# Fitting a minibinder to a tRNA-specific adenosine deaminase

A phenylalanine on the target's first helix sits among a tyrosine, an isoleucine and a scattering of charged side chains. The target is a tRNA-specific adenosine deaminase from a gammaproteobacterium, and a 93-residue minibinder meets this surface with its second and third helices. All structures and outcomes here are computed, not measured.

Target sequence: MNHEFYIKECISLARKSEEYGEIPVGALLLKNNKIISKAHNTSISLSDPTGHAEINVIRDACKKINNYRINNSVLYVSLEPCLMCISAICEARIENVIFGAYADYDKNFQTKFNYVKNRFKLNHTPKFIGGILEEECSLLIKNFFKVKRS

Starting binder: GRATEREREERRRRAIPVIRRLMRAMLAEFLREAGGRRVSDDEVRDEVINAYNAIAELYEEGEFDDEEEDFFDDLGAVAYEVRDETMEIARAR

Computed backbone of the complex, before any changes:
């Protein structure tokens, strides 16, 4: 219900990754109401197109619990998850996903997810909530690309 | 009904000061153990997460009778408060 604390932690992780020249995205993962993993984007620094905050936090969490499924779990991320990360979230059986900024101005995530779920017949359906501290999360992304364009 | 809602609010009202006191104590001890060493904002964030998880464990052990959703909403709110105040204390040192 009060998701702001967790998204603020994701924002802090995102700002840290920006210091390394990464796209500023941070993620936090809870299992059984405990914060078990935190991560940020590493795609640029590791030359790894799968090095998204969501993938990194899932990998770290699974390693810590010695399991590839993370039941009774909540994933927090500062940016709307992409298709790759949605697939990983479903494979990990993550139950809830809360995110900050939407990828598109029309906030069409739920429509896109329903399409993917139906076309690929996903075995697991997380609950999604977006828009938590949306303006702050969105400004991180916008400011990062503004500087890069200069 | 109404009695249930009042019971939930009463539990929250009793639990929040206990959560705050516990978390403050853990962060104060952390700062004492650091002595004169500078403590960064990132170190405070990490320690607040440790304290959060310790208090979450107390809930699992039955030390609080709050509804789960209520307890973890309040734990998160207190963690936010204690993080900010601890950062202020650490910076002033």
């Amino acid at each position: 219900m009060n998701h702001e604390f967790y998204i603020k932690e994701c924002i802090s992780l995102a700002r840290k990754s920006e210091e390394y020249g990464e796209i500023p995205v941070g993620a936090l993962l809870l299992k059984n109401n405990k914060i078990i993993s935190k991560a940020h984007n590493t795609s640029i620094s590791l030359s790894d197109p799968t090095g998204h905050a969501e993938i990194n936090v899932i990998r770290d969490a699974c390693k810590k619990i010695n399991n590839y499924r993370i039941n009774n779990s909540v994933l927090y991320v500062s940016l709307e998850p992409c298709l790759m990360c949605i697939s990983a979230i479903c494979e990990a059986r993550i139950e809830n996903v809360i995110f900050g900024a939407y990828a598109d101005y029309d906030k069409n995530f739920q429509t896109k997810f329903n399409y993917v779920k139906n076309r690929f017949k996903l075995n697991h359906t997380p609950k999604f909530i977006g828009g938590i501290l949306e303006e702050e999360c969105s400004l991180l992304i916008k400011n990062f690309f503004k500087v890069k364009r200069s | 009904g109404r009695a249930t809602e009042r019971e939930r609010e009463e539990r929250r009202r009793r639990a929040i000061p206990v959560i705050r006191r516990l978390m403050r104590a853990m962060l104060a001890e952390f700062l004492r153990e650091a002595g004169g060493r500078r403590v960064s904002d990132d170190e405070v964030r990490d320690e607040v997460i440790n304290a959060y998880n310790a208090i979450a464990e107390l809930y699992e052990e039955g030390e609080f009778d709050d509804e789960e959703e209520d307890f973890f909403d309040d734990l998160g709110a207190v963690a936010y408060e204690v993080r900010d105040e601890t950062m202020e204390i650490a910076r002033a040192r």

Each mutant carries changes to the best binder so far, called the parent.

## Mutant 1

What do Y52G, E57D and D73G do together? The mutant ranks far worse, with no reliable pose. In the parent, Y52 lies against target F5, Y6 and I35, E57 pairs with target K34, and D73 hydrogen-bonds to the backbone of target M1 and N2. Two glycines remove side chains and may loosen the helices, but the blame cannot be apportioned.

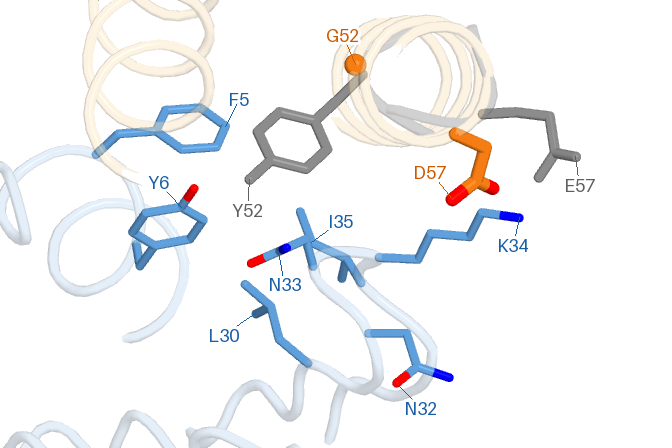
Y52G and E57D on the parent's pose near target F5, Y6, K34 and I35, with old side chains gray, new ones orange and target residues blue. In every panel, a dashed line is a polar contact in that particular model; the text follows the consensus of the predictions, so the two can differ.

## Mutant 2

How does Y52W fare alone? It ranks far worse, and no convincing complex forms. The parent's tyrosine, on helix 2, combines ring packing with a hydrogen bond to target Y6. Tryptophan is bulkier and lacks the hydroxyl, so it probably spoils a close fit.

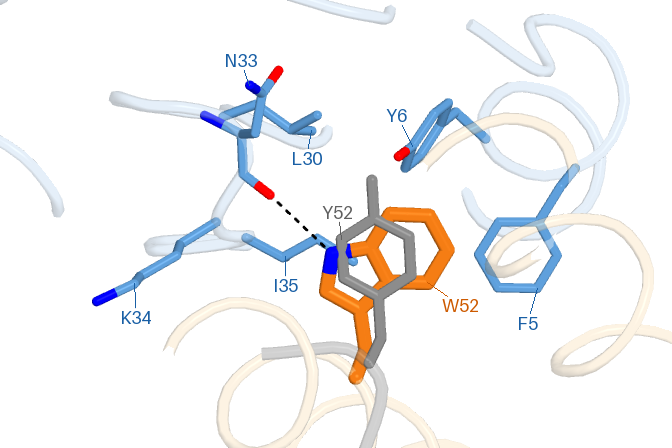
Y52W beside target F5, Y6 and I35.

## Mutant 3

What follows from G76A on helix 3? This mutant ranks better and becomes the parent. Glycine only grazes target F5, whereas alanine rests against N2, F5 and Y6. Binder V48 also reaches target F5 and binder Y80 reaches target E4, though binder N53 leaves target K34. The methyl group likely fills a small gap while steadying the helix.

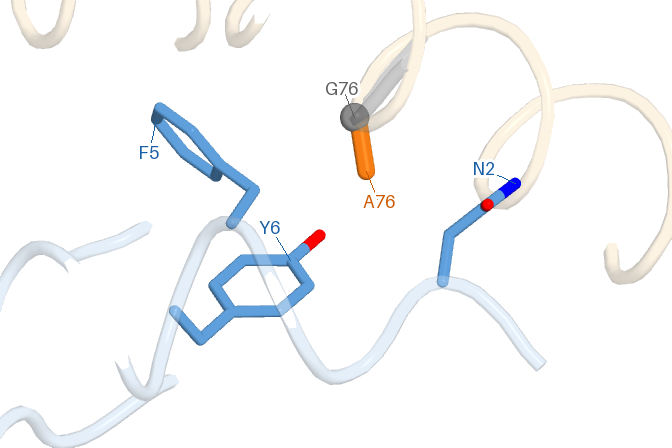
G76A with target N2, F5 and Y6.

## Mutant 4

Where do D46T and D73N place the design? It ranks worse. The salt bridge from binder D46 to target K38 becomes a hydrogen bond, while N73 stays against target M1 and bonds to its backbone. Packing of binder E57 on target K34, and of binder Y80 on target E4, disappears. Losing the charge pair may matter, but neither change is tested alone.

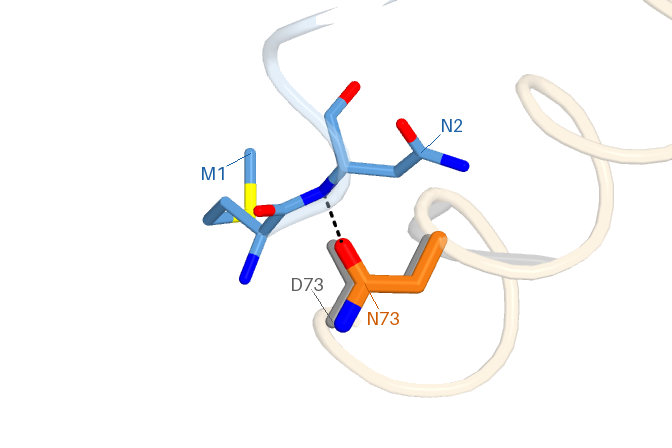
D73N next to target M1 and N2.

## Mutant 5

What is the effect of A79V? The design ranks far worse and has no dependable pose. Binder A79, a turn along from A76, already touches target F5. Valine's branched side chain probably crowds that ring, and it also suits a helix less well.

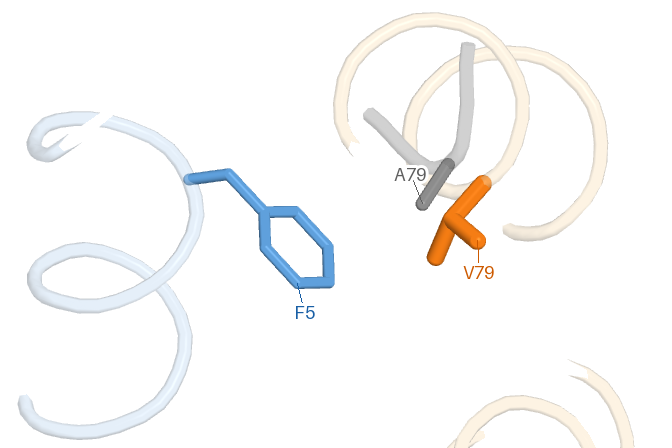
A79V facing target F5.

## Mutant 6

How do D42L and A77V compare with the parent? Together they rank far worse, leaving the binding mode uncertain. Leucine cannot keep the salt bridge between binder D42 and target K16, and valine adds bulk where binder A77 just brushes target N2. Either could be responsible.

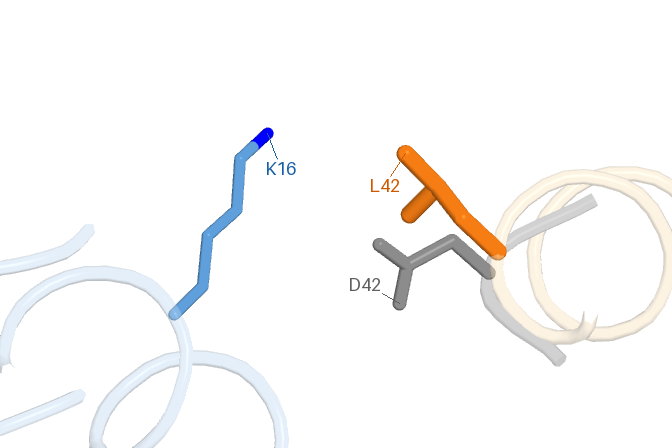
D42L near target K16.

## Mutant 7

What comes of A15R with R45Y? The pair ranks better and is carried forward. Position 15, on helix 1, makes no lasting target contact before or after. On helix 2, R45 lies against target E9 and S12 and hydrogen-bonds to S12. Tyrosine gives up that bond but also covers K8, plausibly because a flat ring suits the carbon stems of these side chains.

Binder R83 gains packing on target F5, binder Y80 loses it on target K8, and binder D42 now sits near the like-charged target E19. R45Y is the likelier contributor, although it is not isolated.

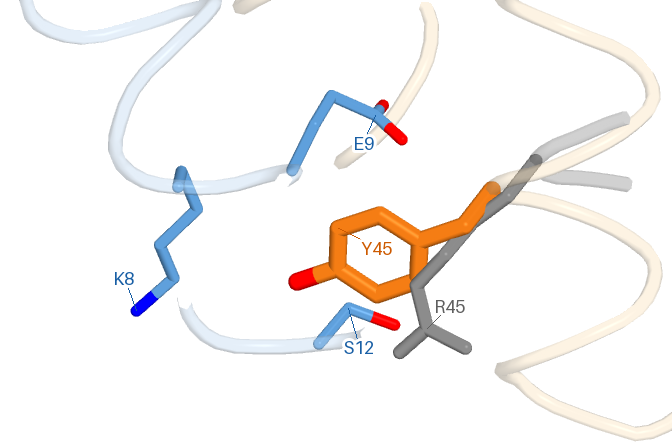
R45Y over target K8, E9 and S12.

## Mutant 8

What happens with D46G, E68D and R83H? The result ranks far worse, with no trustworthy pose. In the parent, D46 pairs with target K38, E68 hydrogen-bonds to target N33, and R83 touches target F5 and K8 while pairing with E9. All three replacements are shorter, so several links may break at once.

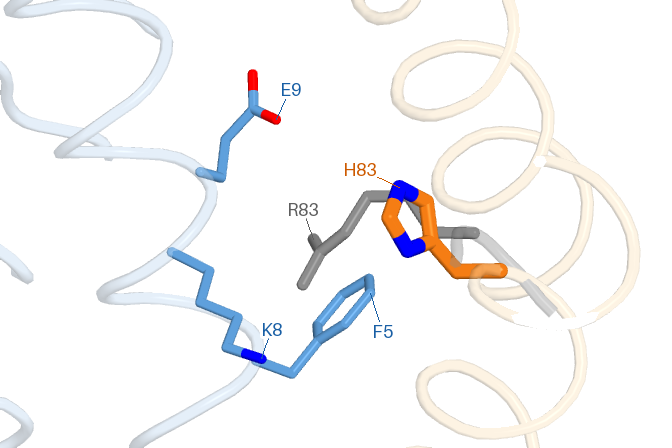
R83H beside target F5, K8 and E9.

## Mutant 9

How does the combination Y52E, E60Y and A77S do? It ranks far worse and finds no reliable placement. Glutamate replaces the ring that meets target F5, Y6 and I35, along with the hydroxyl that can bond to Y6 and the N33 backbone. E60Y removes a salt bridge to target K34, and A77S alters a marginal contact with target N2. A charge in that largely nonpolar patch is a plausible cause, though unproven.

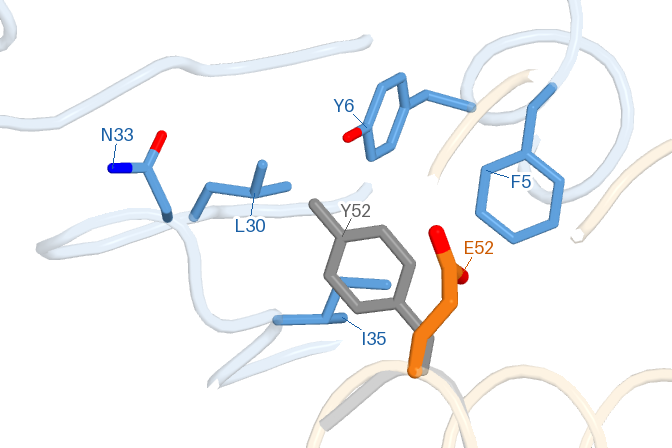
Y52E on the parent's pose among target F5, Y6, N33 and I35.

## Mutant 10

What about E57Q with E60S? Their mutant ranks far worse, without a credible complex. Both parent glutamates, on helix 2, form salt bridges with target K34. The replacements are polar but neutral, which suggests that this lysine needs at least one negative partner.

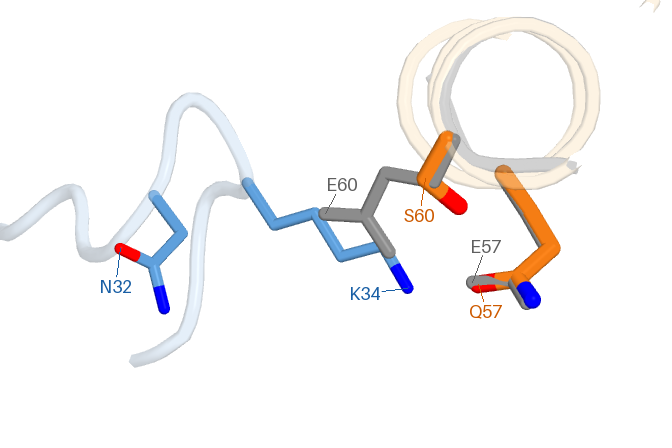
E57Q and E60S on the parent's pose near target N32 and K34.

## Mutant 11

Where do D42W, Y45N and N53Y land? They rank far worse, and the pose is unresolved. The parent's D42 touches target K16, its Y45 covers target K8, E9 and S12, and its N53 hydrogen-bonds to the backbone of target I35. One ring is removed and two are added at small polar positions, so lost packing and crowding are both possible.

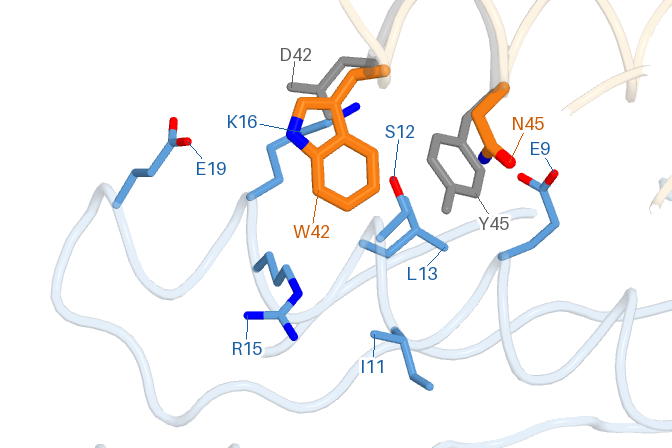
D42W and Y45N on the parent's pose along target E9, S12, K16 and E19.

## Mutant 12

What do N53L and F72Y bring? This design ranks far worse, with no settled pose. Leucine's side chain cannot make binder N53's hydrogen bond to the backbone of target I35. Tyrosine adds a hydroxyl where binder F72 rests on target N33. The lost bond is a reasonable suspect, but the effects cannot be separated.

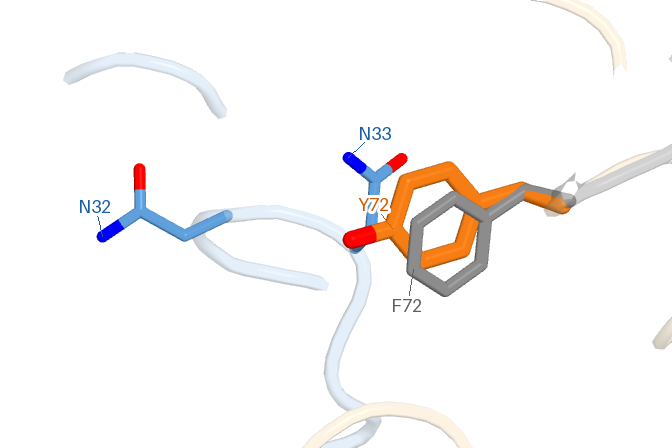
F72Y on the parent's pose by target N32 and N33.

## Mutant 13

How does the binder respond to A3P, R83V and M87I? It ranks better, and all three changes enter the parent. Neither loop position 3 nor helix 3 position 87 holds a steady target contact before or after. V83 keeps arginine's packing on target K8 but gives up its contacts with F5 and the salt bridge to E9.

Meanwhile, binder Y80 returns to target K8, and binder D84 forms a salt bridge with it. A smaller, neutral residue at 83 may let these neighbors gather around the lysine, though no single change can be credited.

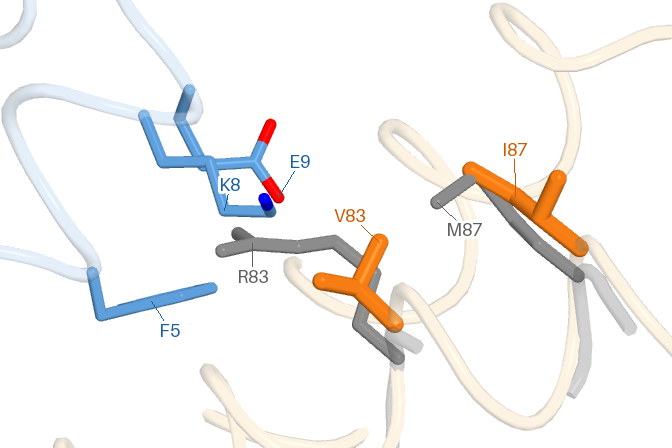
R83V and M87I with target F5, K8 and E9.

## Mutant 14

What results from Y45N plus A79V? The mutant ranks far worse and lacks a convincing pose. Asparagine removes the binder's ring over target K8, E9 and S12, while valine again adds bulk against target F5. A79V alone was very costly in an earlier parent, so this says little about Y45N.

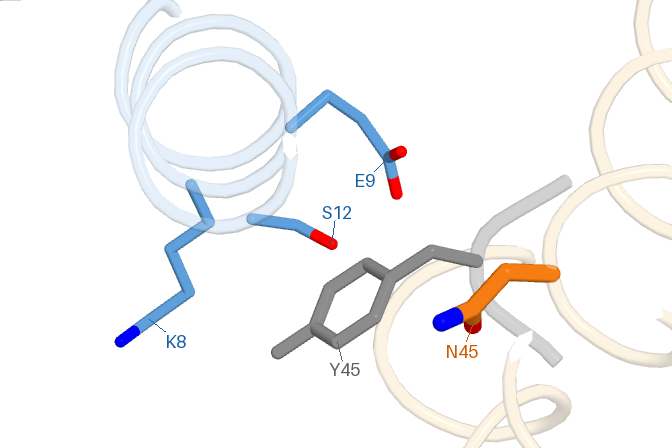
Y45N opposite target K8, E9 and S12.

## Mutant 15

How do Y45F, E60F and Y80D compare? They rank worse, so the parent stays. F45 keeps the packing on target K8, E9 and S12, and F60 trades a salt bridge for packing on target K34. D80 still touches target F5 and K8 and pairs with K8, but it lies near the negative E4.

Binder D46 also approaches the like-charged target E9, while binder Y52 and V83 lose their packing on target F5 and K8, respectively. Repulsion and looser packing may outweigh the new salt bridge.

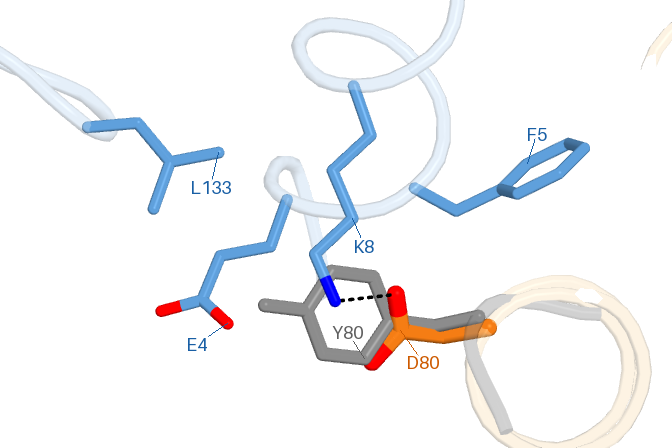
Y80D among target E4, F5, K8 and L133.

## What this target wants

The best design is mutant 13, which carries A3P, A15R, R45Y, G76A, R83V and M87I. It ranks far better than the start and has a confidently predicted interface.

Final binder: GRPTEREREERRRRRIPVIRRLMRAMLAEFLREAGGRRVSDDEVYDEVINAYNAIAELYEEGEFDDEEEDFFDDLAAVAYEVVDETIEIARAR

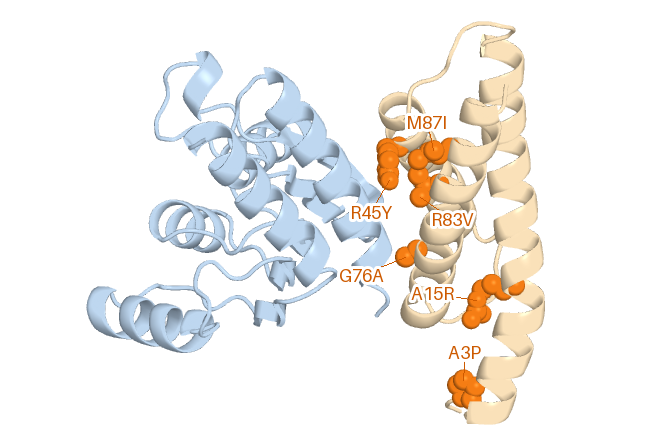
The final complex, with the target pale blue, the binder pale orange and side chains that differ from the start as orange spheres.

The predictions favor a close fit around target F5 and Y6: tyrosine at binder position 52 and alanines at 76 and 79, flanked by V48 and Y80, with I49 against target I35. Evidence from single changes supports the choices at 52, 76 and 79.

Less certainly, they favor an aromatic ring at binder position 45 and a compact nonpolar residue at 83. Binder acids meet the target's lysines, D46 at K38, E57 and E60 at K34, and D84 at K8, while binder N53 hydrogen-bonds to the backbone of target I35.

The predictions argue against tryptophan at 52, valine at 79 and neutralizing both partners of target K34. Placing an acid near target E4 may also carry a cost.